The target is a DUF3253 domain-containing protein from Pedobacter.

Target sequence: MKIVFGNQLITACVIQMMQEKQIIAERILMVAAQRGPDKSTCPSEIARMLFPNDWRKYMGIIMEVAIDLTIGGKIAITQKGKAVDVGKIKGPVRIKQHTLTV

Starting minibinder sequence: QITEQAVDEFIDQTITLYGGDPDDTTPPNTINTSEIIRYLINTLINAGQKKLAIKAAEKFLKKGRKSKKIKILLKRLKS

All structures and binding outcomes here were predicted by computer rather than measured.

The first step was I31T/R38T, and with it in place the binder was predicted to bind worse than the starting design. Binder loop residue I31 had rested against target M1 and M18, while R38 in helix 2 had formed a salt bridge with target D68 near the like-charged K21. The variant could not be placed reliably on the target, so I couldn't trace the loss to either threonine. The starting design remained the current lead.

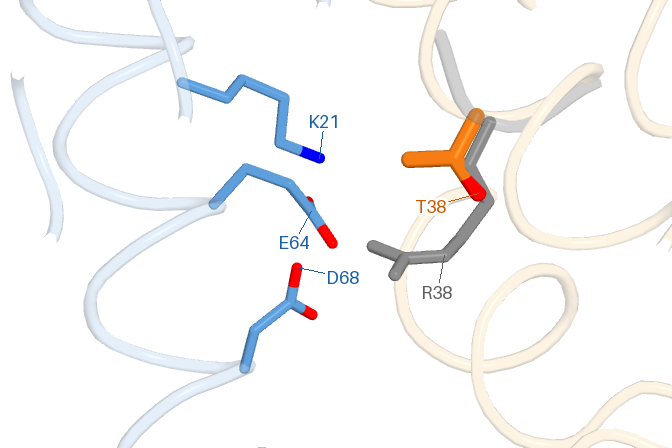
R38T laid onto the earlier design's pose, with the old side chain in gray, the new one in orange and target K21, E64 and D68 in blue. Each close-up shows one of several predicted models, with close polar atoms joined by dashes; some don't hold up in repeat predictions, and the text doesn't count them.

I'd call the next step, L73H/R76W in helix 4, neutral for predicted binding. Histidine kept the leucine's contact with target E64 and added a hydrogen bond to it. Tryptophan gave up the arginine's salt bridge to E64 and its packing against target M63 and I67, only grazing I67 and I89. Binder N42 also picked up target K21. Gains and losses may have cancelled, and neither mutation was kept.

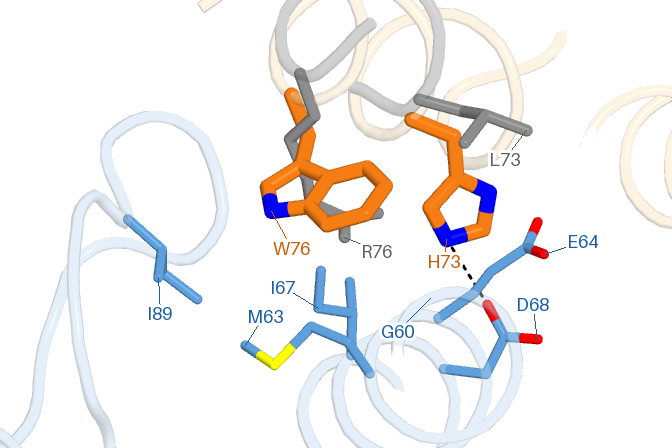
L73H/R76W with target M63, E64, I67 and I89.

Computationally, the binder carrying L40I bound less well than the current lead. This helix 2 leucine had only brushed target I10 and V14, yet the isomer left no trustworthy pose. Branching close to the backbone may have suited the helix less well, but such light contacts did not explain the result. The leucine stayed.

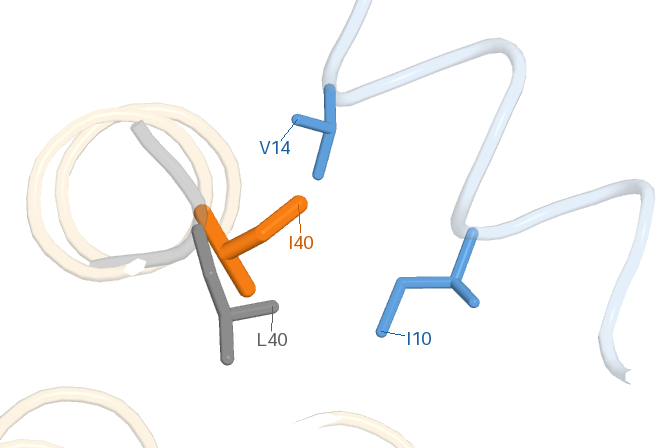
L40I laid onto the earlier design's pose, beside target I10 and V14.

When the binder took on K69R, its complex was predicted to form far more readily. The helix 4 lysine had lain against target D68 and I71. Arginine kept only the I71 contact, and binder I72 now reached that residue too. Its broad, flat guanidinium group may have fitted this surface better at the same charge, although the contact changes were modest for so large a gain. This became the current lead.

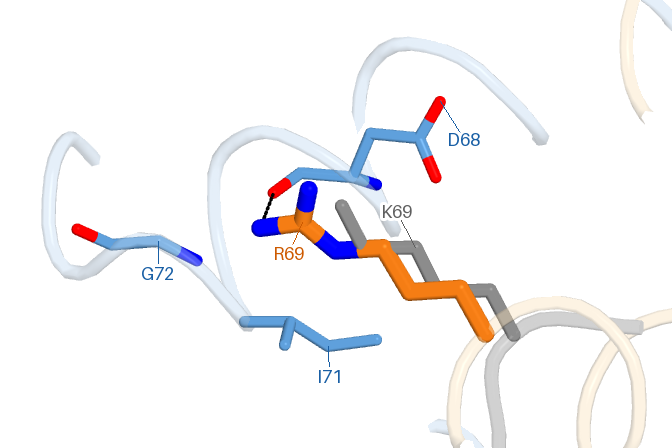
K69R with target D68, I71 and G72.

With Q13I in place, the binder was modelled as binding far worse. The helix 1 glutamine had leaned on target F5, whereas isoleucine met target I10 in a shifted pose. Binder F10 lost target F5 and V14, and binder L17 also lost F5. New contacts from binder I31 to target M17 and M18, and from binder E35 to M17, apparently did not compensate. The mutation was dropped.

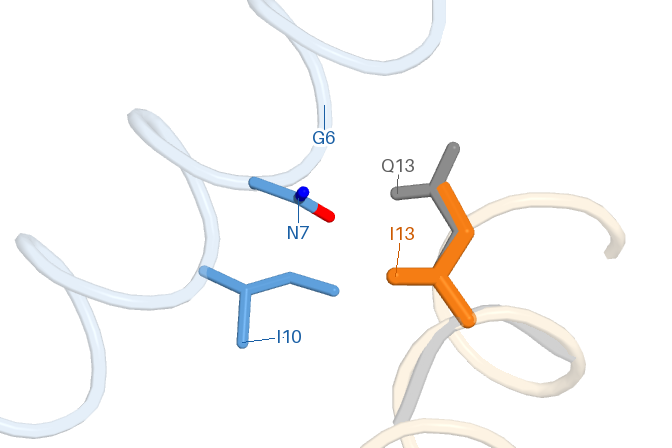
Q13I near target G6, N7 and I10, with the old binder laid onto the new pose.

I'd call Y18F a loser for predicted binding. Removing the hydroxyl from this helix 1 ring moved it from target F5 to V14 as the pose shifted. Binder E35 and R38 gained salt bridges to target K21 and E64, respectively, but E35 also approached the like-charged target D68. Meanwhile binder Y39 lost target M18 and K21, and binder L40 lost target I10. The hydroxyl may have helped set the binder's position, and tyrosine was retained.

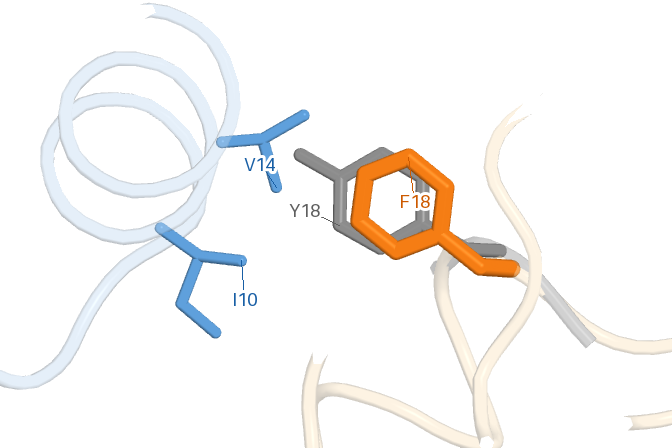
Y18F near target I10 and V14, with the old binder laid onto the new pose.

In the calculations, the binder carrying L40V/T43K bound comparably to the current lead. It did so in a different pose. In helix 2, L40 had contacted target I10 and V14, and T43 had contacted target C13. Valine now met target F5, while lysine lay along target M1 and I3 and formed a salt bridge with E20. I read this as an alternative arrangement that said little about the original site, and it was not carried forward.

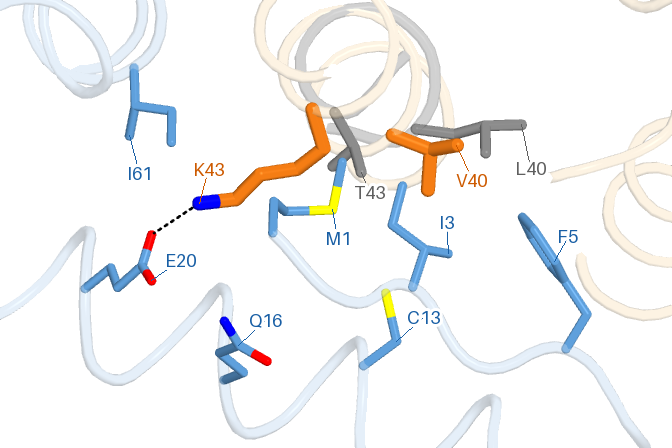
L40V/T43K with target M1, I3, F5, C13 and E20, the old binder laid onto the new pose.

After F10L/R69L, the complex was expected to form far less readily. Binder F10 in helix 1 had covered a hydrophobic patch of target F5, I10 and V14, while binder R69 had sat against target I71. No dependable pose emerged with the leucines. Losing the aromatic ring, the arginine or both could have been responsible, and the pair was discarded.

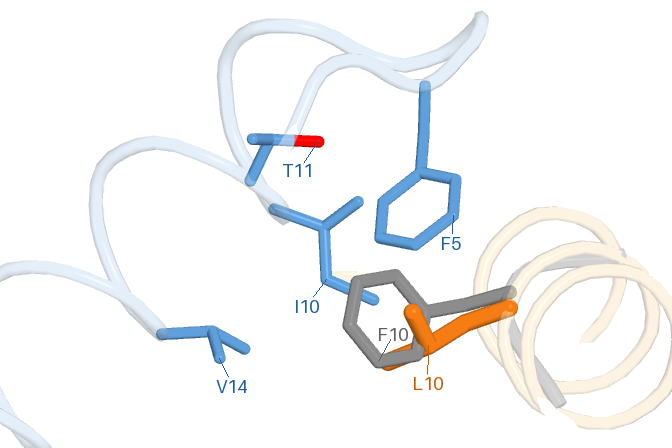
F10L laid onto the earlier design's pose, among target F5, I10, T11 and V14.

With D8N/K75R in place, the binder was predicted to bind better. Position 8 in helix 1 had no persistent target contact as either residue. In helix 4, K75 had skimmed target loop residues G87 and K88, and arginine settled more fully against G87, although binder I72 lost target I71. The closer loop contact was a plausible contributor, but removing the charge at position 8 could also have mattered. Both mutations joined K69R in the current lead.

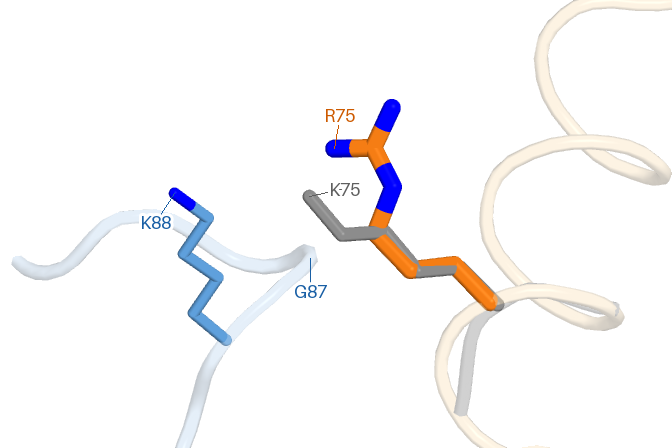
K75R beside target G87 and K88.

Going by the prediction, I'd rate R38D/T43S in helix 2 as neutral. Aspartate turned the repulsion with target K21 into a salt bridge, but put a negative charge near target D68. With opposite charges flanking this position, either sign seemed to carry a cost. Serine kept the contact with target C13 and added a hydrogen bond to its backbone. Binder K68 and I72 gained target I71 as R69 lost it. Neither mutation was adopted.

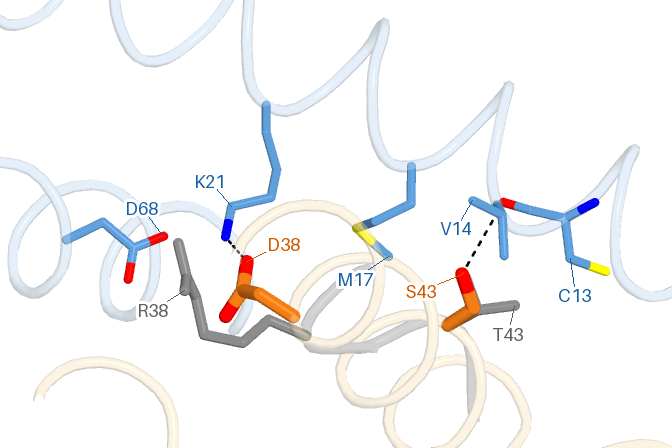
R38D/T43S with target C13, M17, K21 and D68.

Computed binding for I31M/L73V compared unfavorably with the current lead. The binder's loop residue 31 switched from target M1 to M18, and the shorter valine in helix 4 hardly reached target E64, where leucine had made solid contact. Binder F10, Q13 and L17 all came away from target F5. That thinner packing may explain the decline, though neither mutation could be singled out, and both were dropped.

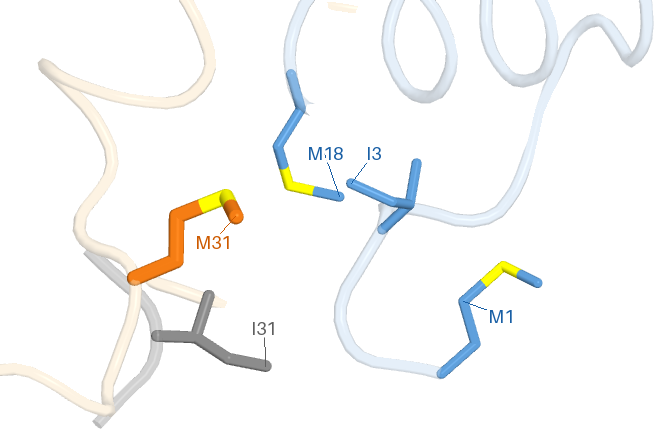
I31M with target M1, I3 and M18.

When the binder underwent the reversion R69K, its complex was predicted to form less readily. Lysine touched target D68 as well as I71, where arginine had touched only I71, but binder F10, Q13 and Y18 lost target F5. This suggested that the helix 4 residue influenced how helix 1 sat on the target. Arginine stayed in the current lead.

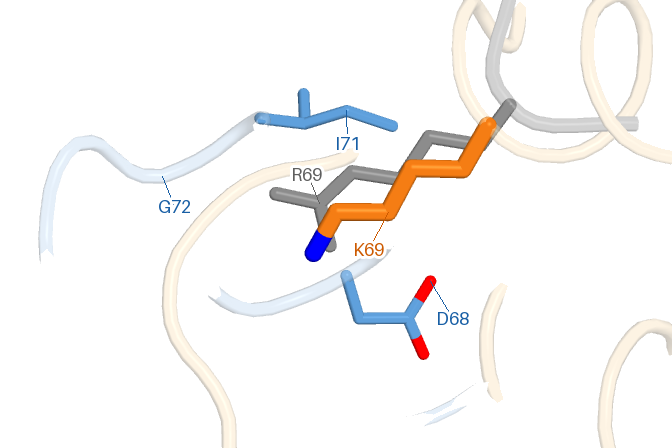
R69K with target D68, I71 and G72.

With Q13F/L40V in place, modelled binding was far worse. Binder Q13 had lain against target F5, and binder L40 against target I10 and V14, but the variant had no reliable placement to compare. Both positions had already responded poorly to isoleucine, so either mutation might have contributed. The pair was set aside.

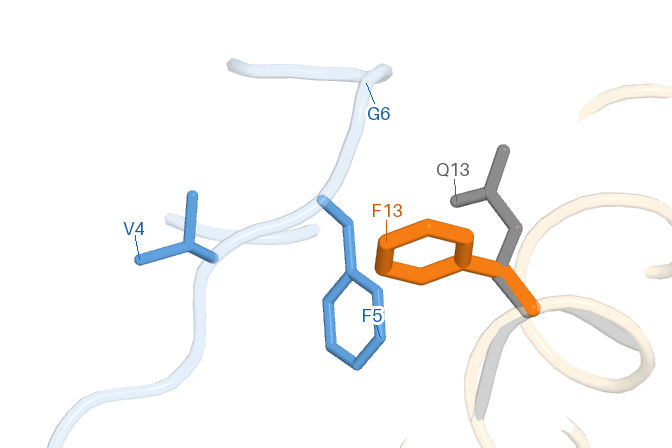
Q13F laid onto the earlier design's pose, near target V4, F5 and G6.

I'd call N46M/A47K in helix 2 a winner for predicted binding. Asparagine had contacted target M17, whereas methionine reached target K57, Y58 and I61, where a flexible nonpolar chain could suit the aromatic and aliphatic surfaces. Alanine had made no lasting contact, and lysine only grazed target C13. Binder Q13 lost target F5, and binder L40 lost target V14. The methionine's new patch was an appealing explanation, but the mutations were never separated. Both entered the current lead.

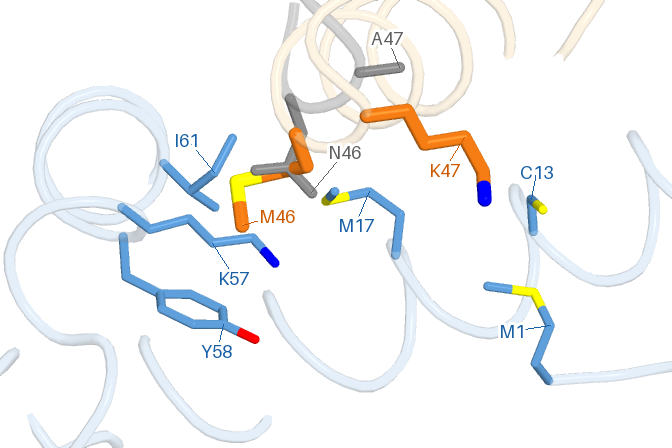
N46M/A47K with target C13, M17, K57, Y58 and I61.

Computationally, the binder carrying I2G/R75Q bound less well than this new lead. Glycine removed the loop side chain that had rested on target I10. Binder R75, by now hydrogen bonded to the backbone of target G87, became a glutamine that merely brushed G87 and K88. Binder I72 also lost G87, though L40 regained target V14. Each mutation removed a plausible anchor, and neither was kept.

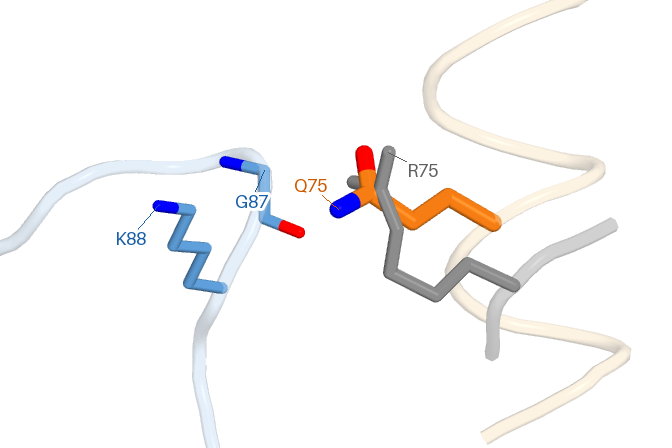
R75Q beside target G87 and K88.

After Y39N, the complex was expected to form about as readily as before. The helix 2 tyrosine had spread across target V14, M17, M18 and K21. Asparagine lost V14 but kept the rest and added a hydrogen bond to K21, which may have made up for its smaller surface. The current lead kept its tyrosine.

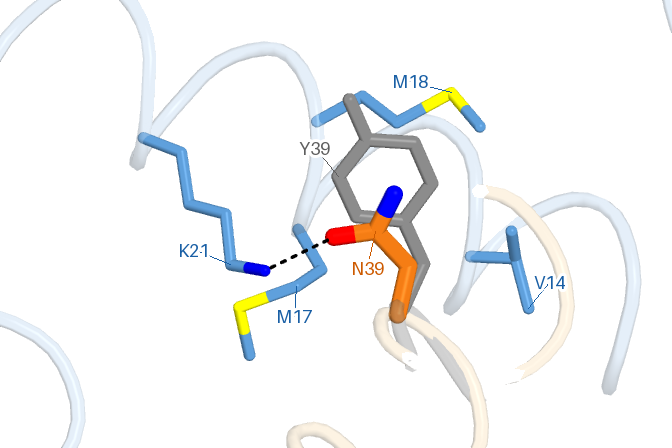
Y39N with target V14, M17, M18 and K21.

With Q13E in place, predicted binding was about the same. In the current lead, binder Q13 no longer had a consistent target contact, and glutamate made none either. A similarly sized polar residue presumably had little to disturb there, even with an added charge. The mutation was not taken forward.

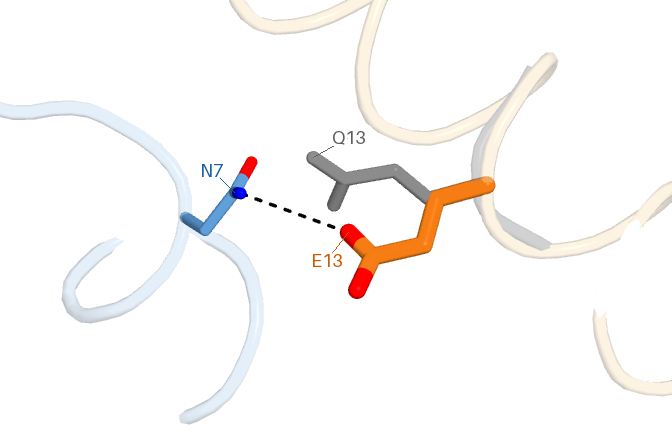
Q13E near target N7.

I'd call N42Y a heavy loser for predicted binding. The helix 2 asparagine had fitted against target M17 and I61, and tyrosine kept both while adding E64. Elsewhere, binder Y39 lost target V14 and binder I72 lost target G87, although R38 moved away from the like-charged target K21. My inference was that the bulky ring crowded the middle of the interface and loosened contacts on either side. Asparagine stayed.

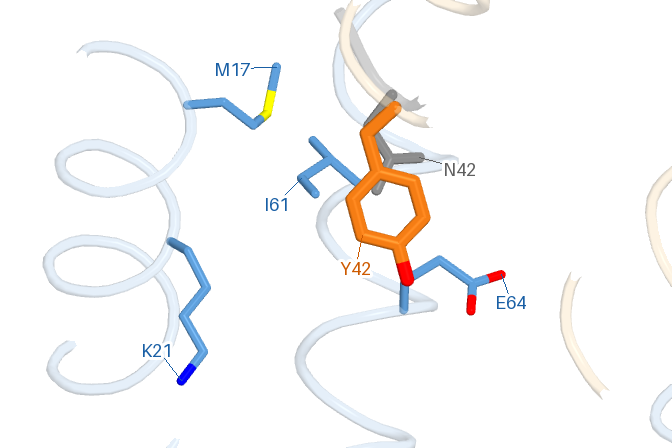
N42Y with target M17, K21, I61 and E64.

In the calculations, the binder carrying F10G/R69K bound far less well than the current lead. Glycine gave up the ring's packing against target I10 and V14 and scarcely touched F5. In this lead, binder R69 had formed salt bridges with target E64 and D68, hydrogen bonded to the E64 backbone and lain against I67, whereas lysine only rested on target I71. Binder R38 gained a salt bridge to E64, apparently too little to offset these losses. Both mutations were rejected.

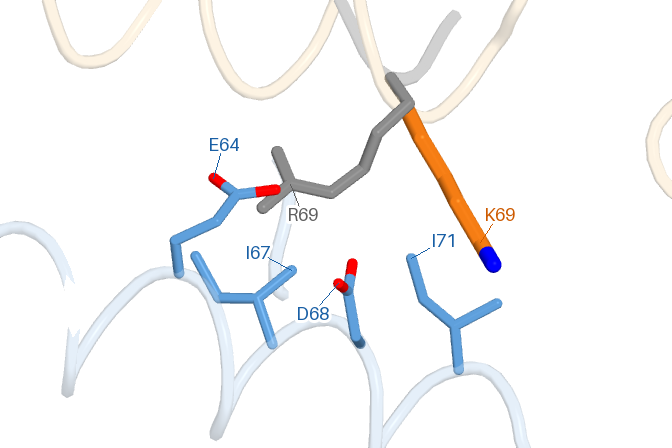
R69K with target E64, I67, D68 and I71.

The best design overall carried D8N/N46M/A47K/K69R/K75R. It had a confidently modelled interface and was predicted to bind far better than the starting design.

Final sequence: QITEQAVNEFIDQTITLYGGDPDDTTPPNTINTSEIIRYLINTLIMKGQKKLAIKAAEKFLKKGRKSKRIKILLRRLKS

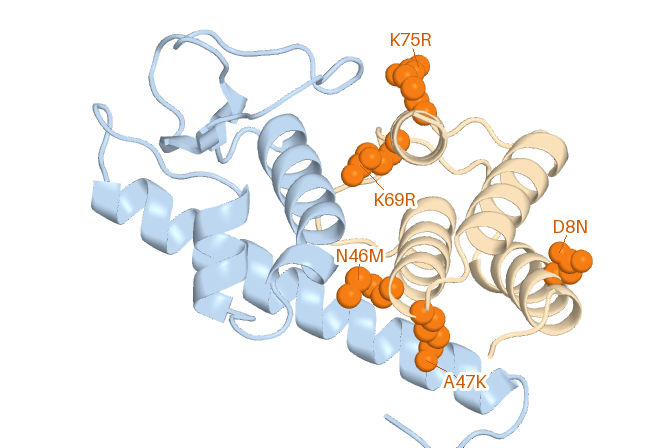
The whole final complex, with the target in pale blue, the binder in pale orange and the side chains that differ from the start as orange spheres.

For a binder to this target, the predictions most clearly favored arginine at position 69, which beat lysine as a single mutation in both directions and ended up engaging the acidic target pair E64 and D68. Nearby, binder I72 and R75 held the target loop at V86 and G87, while binder L73 and R76 lay along the target helix around E64. Arginine at 75 was favored, as was methionine at 46 against target K57, Y58 and I61, with the caveat that each arrived with a partner mutation.

On the hydrophobic patch around target I10 and V14, the predictions favored keeping binder I2 and F10, though both were changed only in pairs. Single mutations supported keeping tyrosine at 18, leucine at 40 and the compact asparagine at 42. There was more latitude at binder 39, where tyrosine or asparagine served against target M17, M18 and K21, and in the pairs R38D/T43S and L73H/R76W.

The predictions argued against a bulky ring at binder 42, hydrophobic replacements at 13, and combinations that trimmed the side chains at 2, 10, 69, 73 or 75. A new local contact often came with losses elsewhere, so the favored designs kept hold of the target's hydrophobic patch, acidic helix and loop together.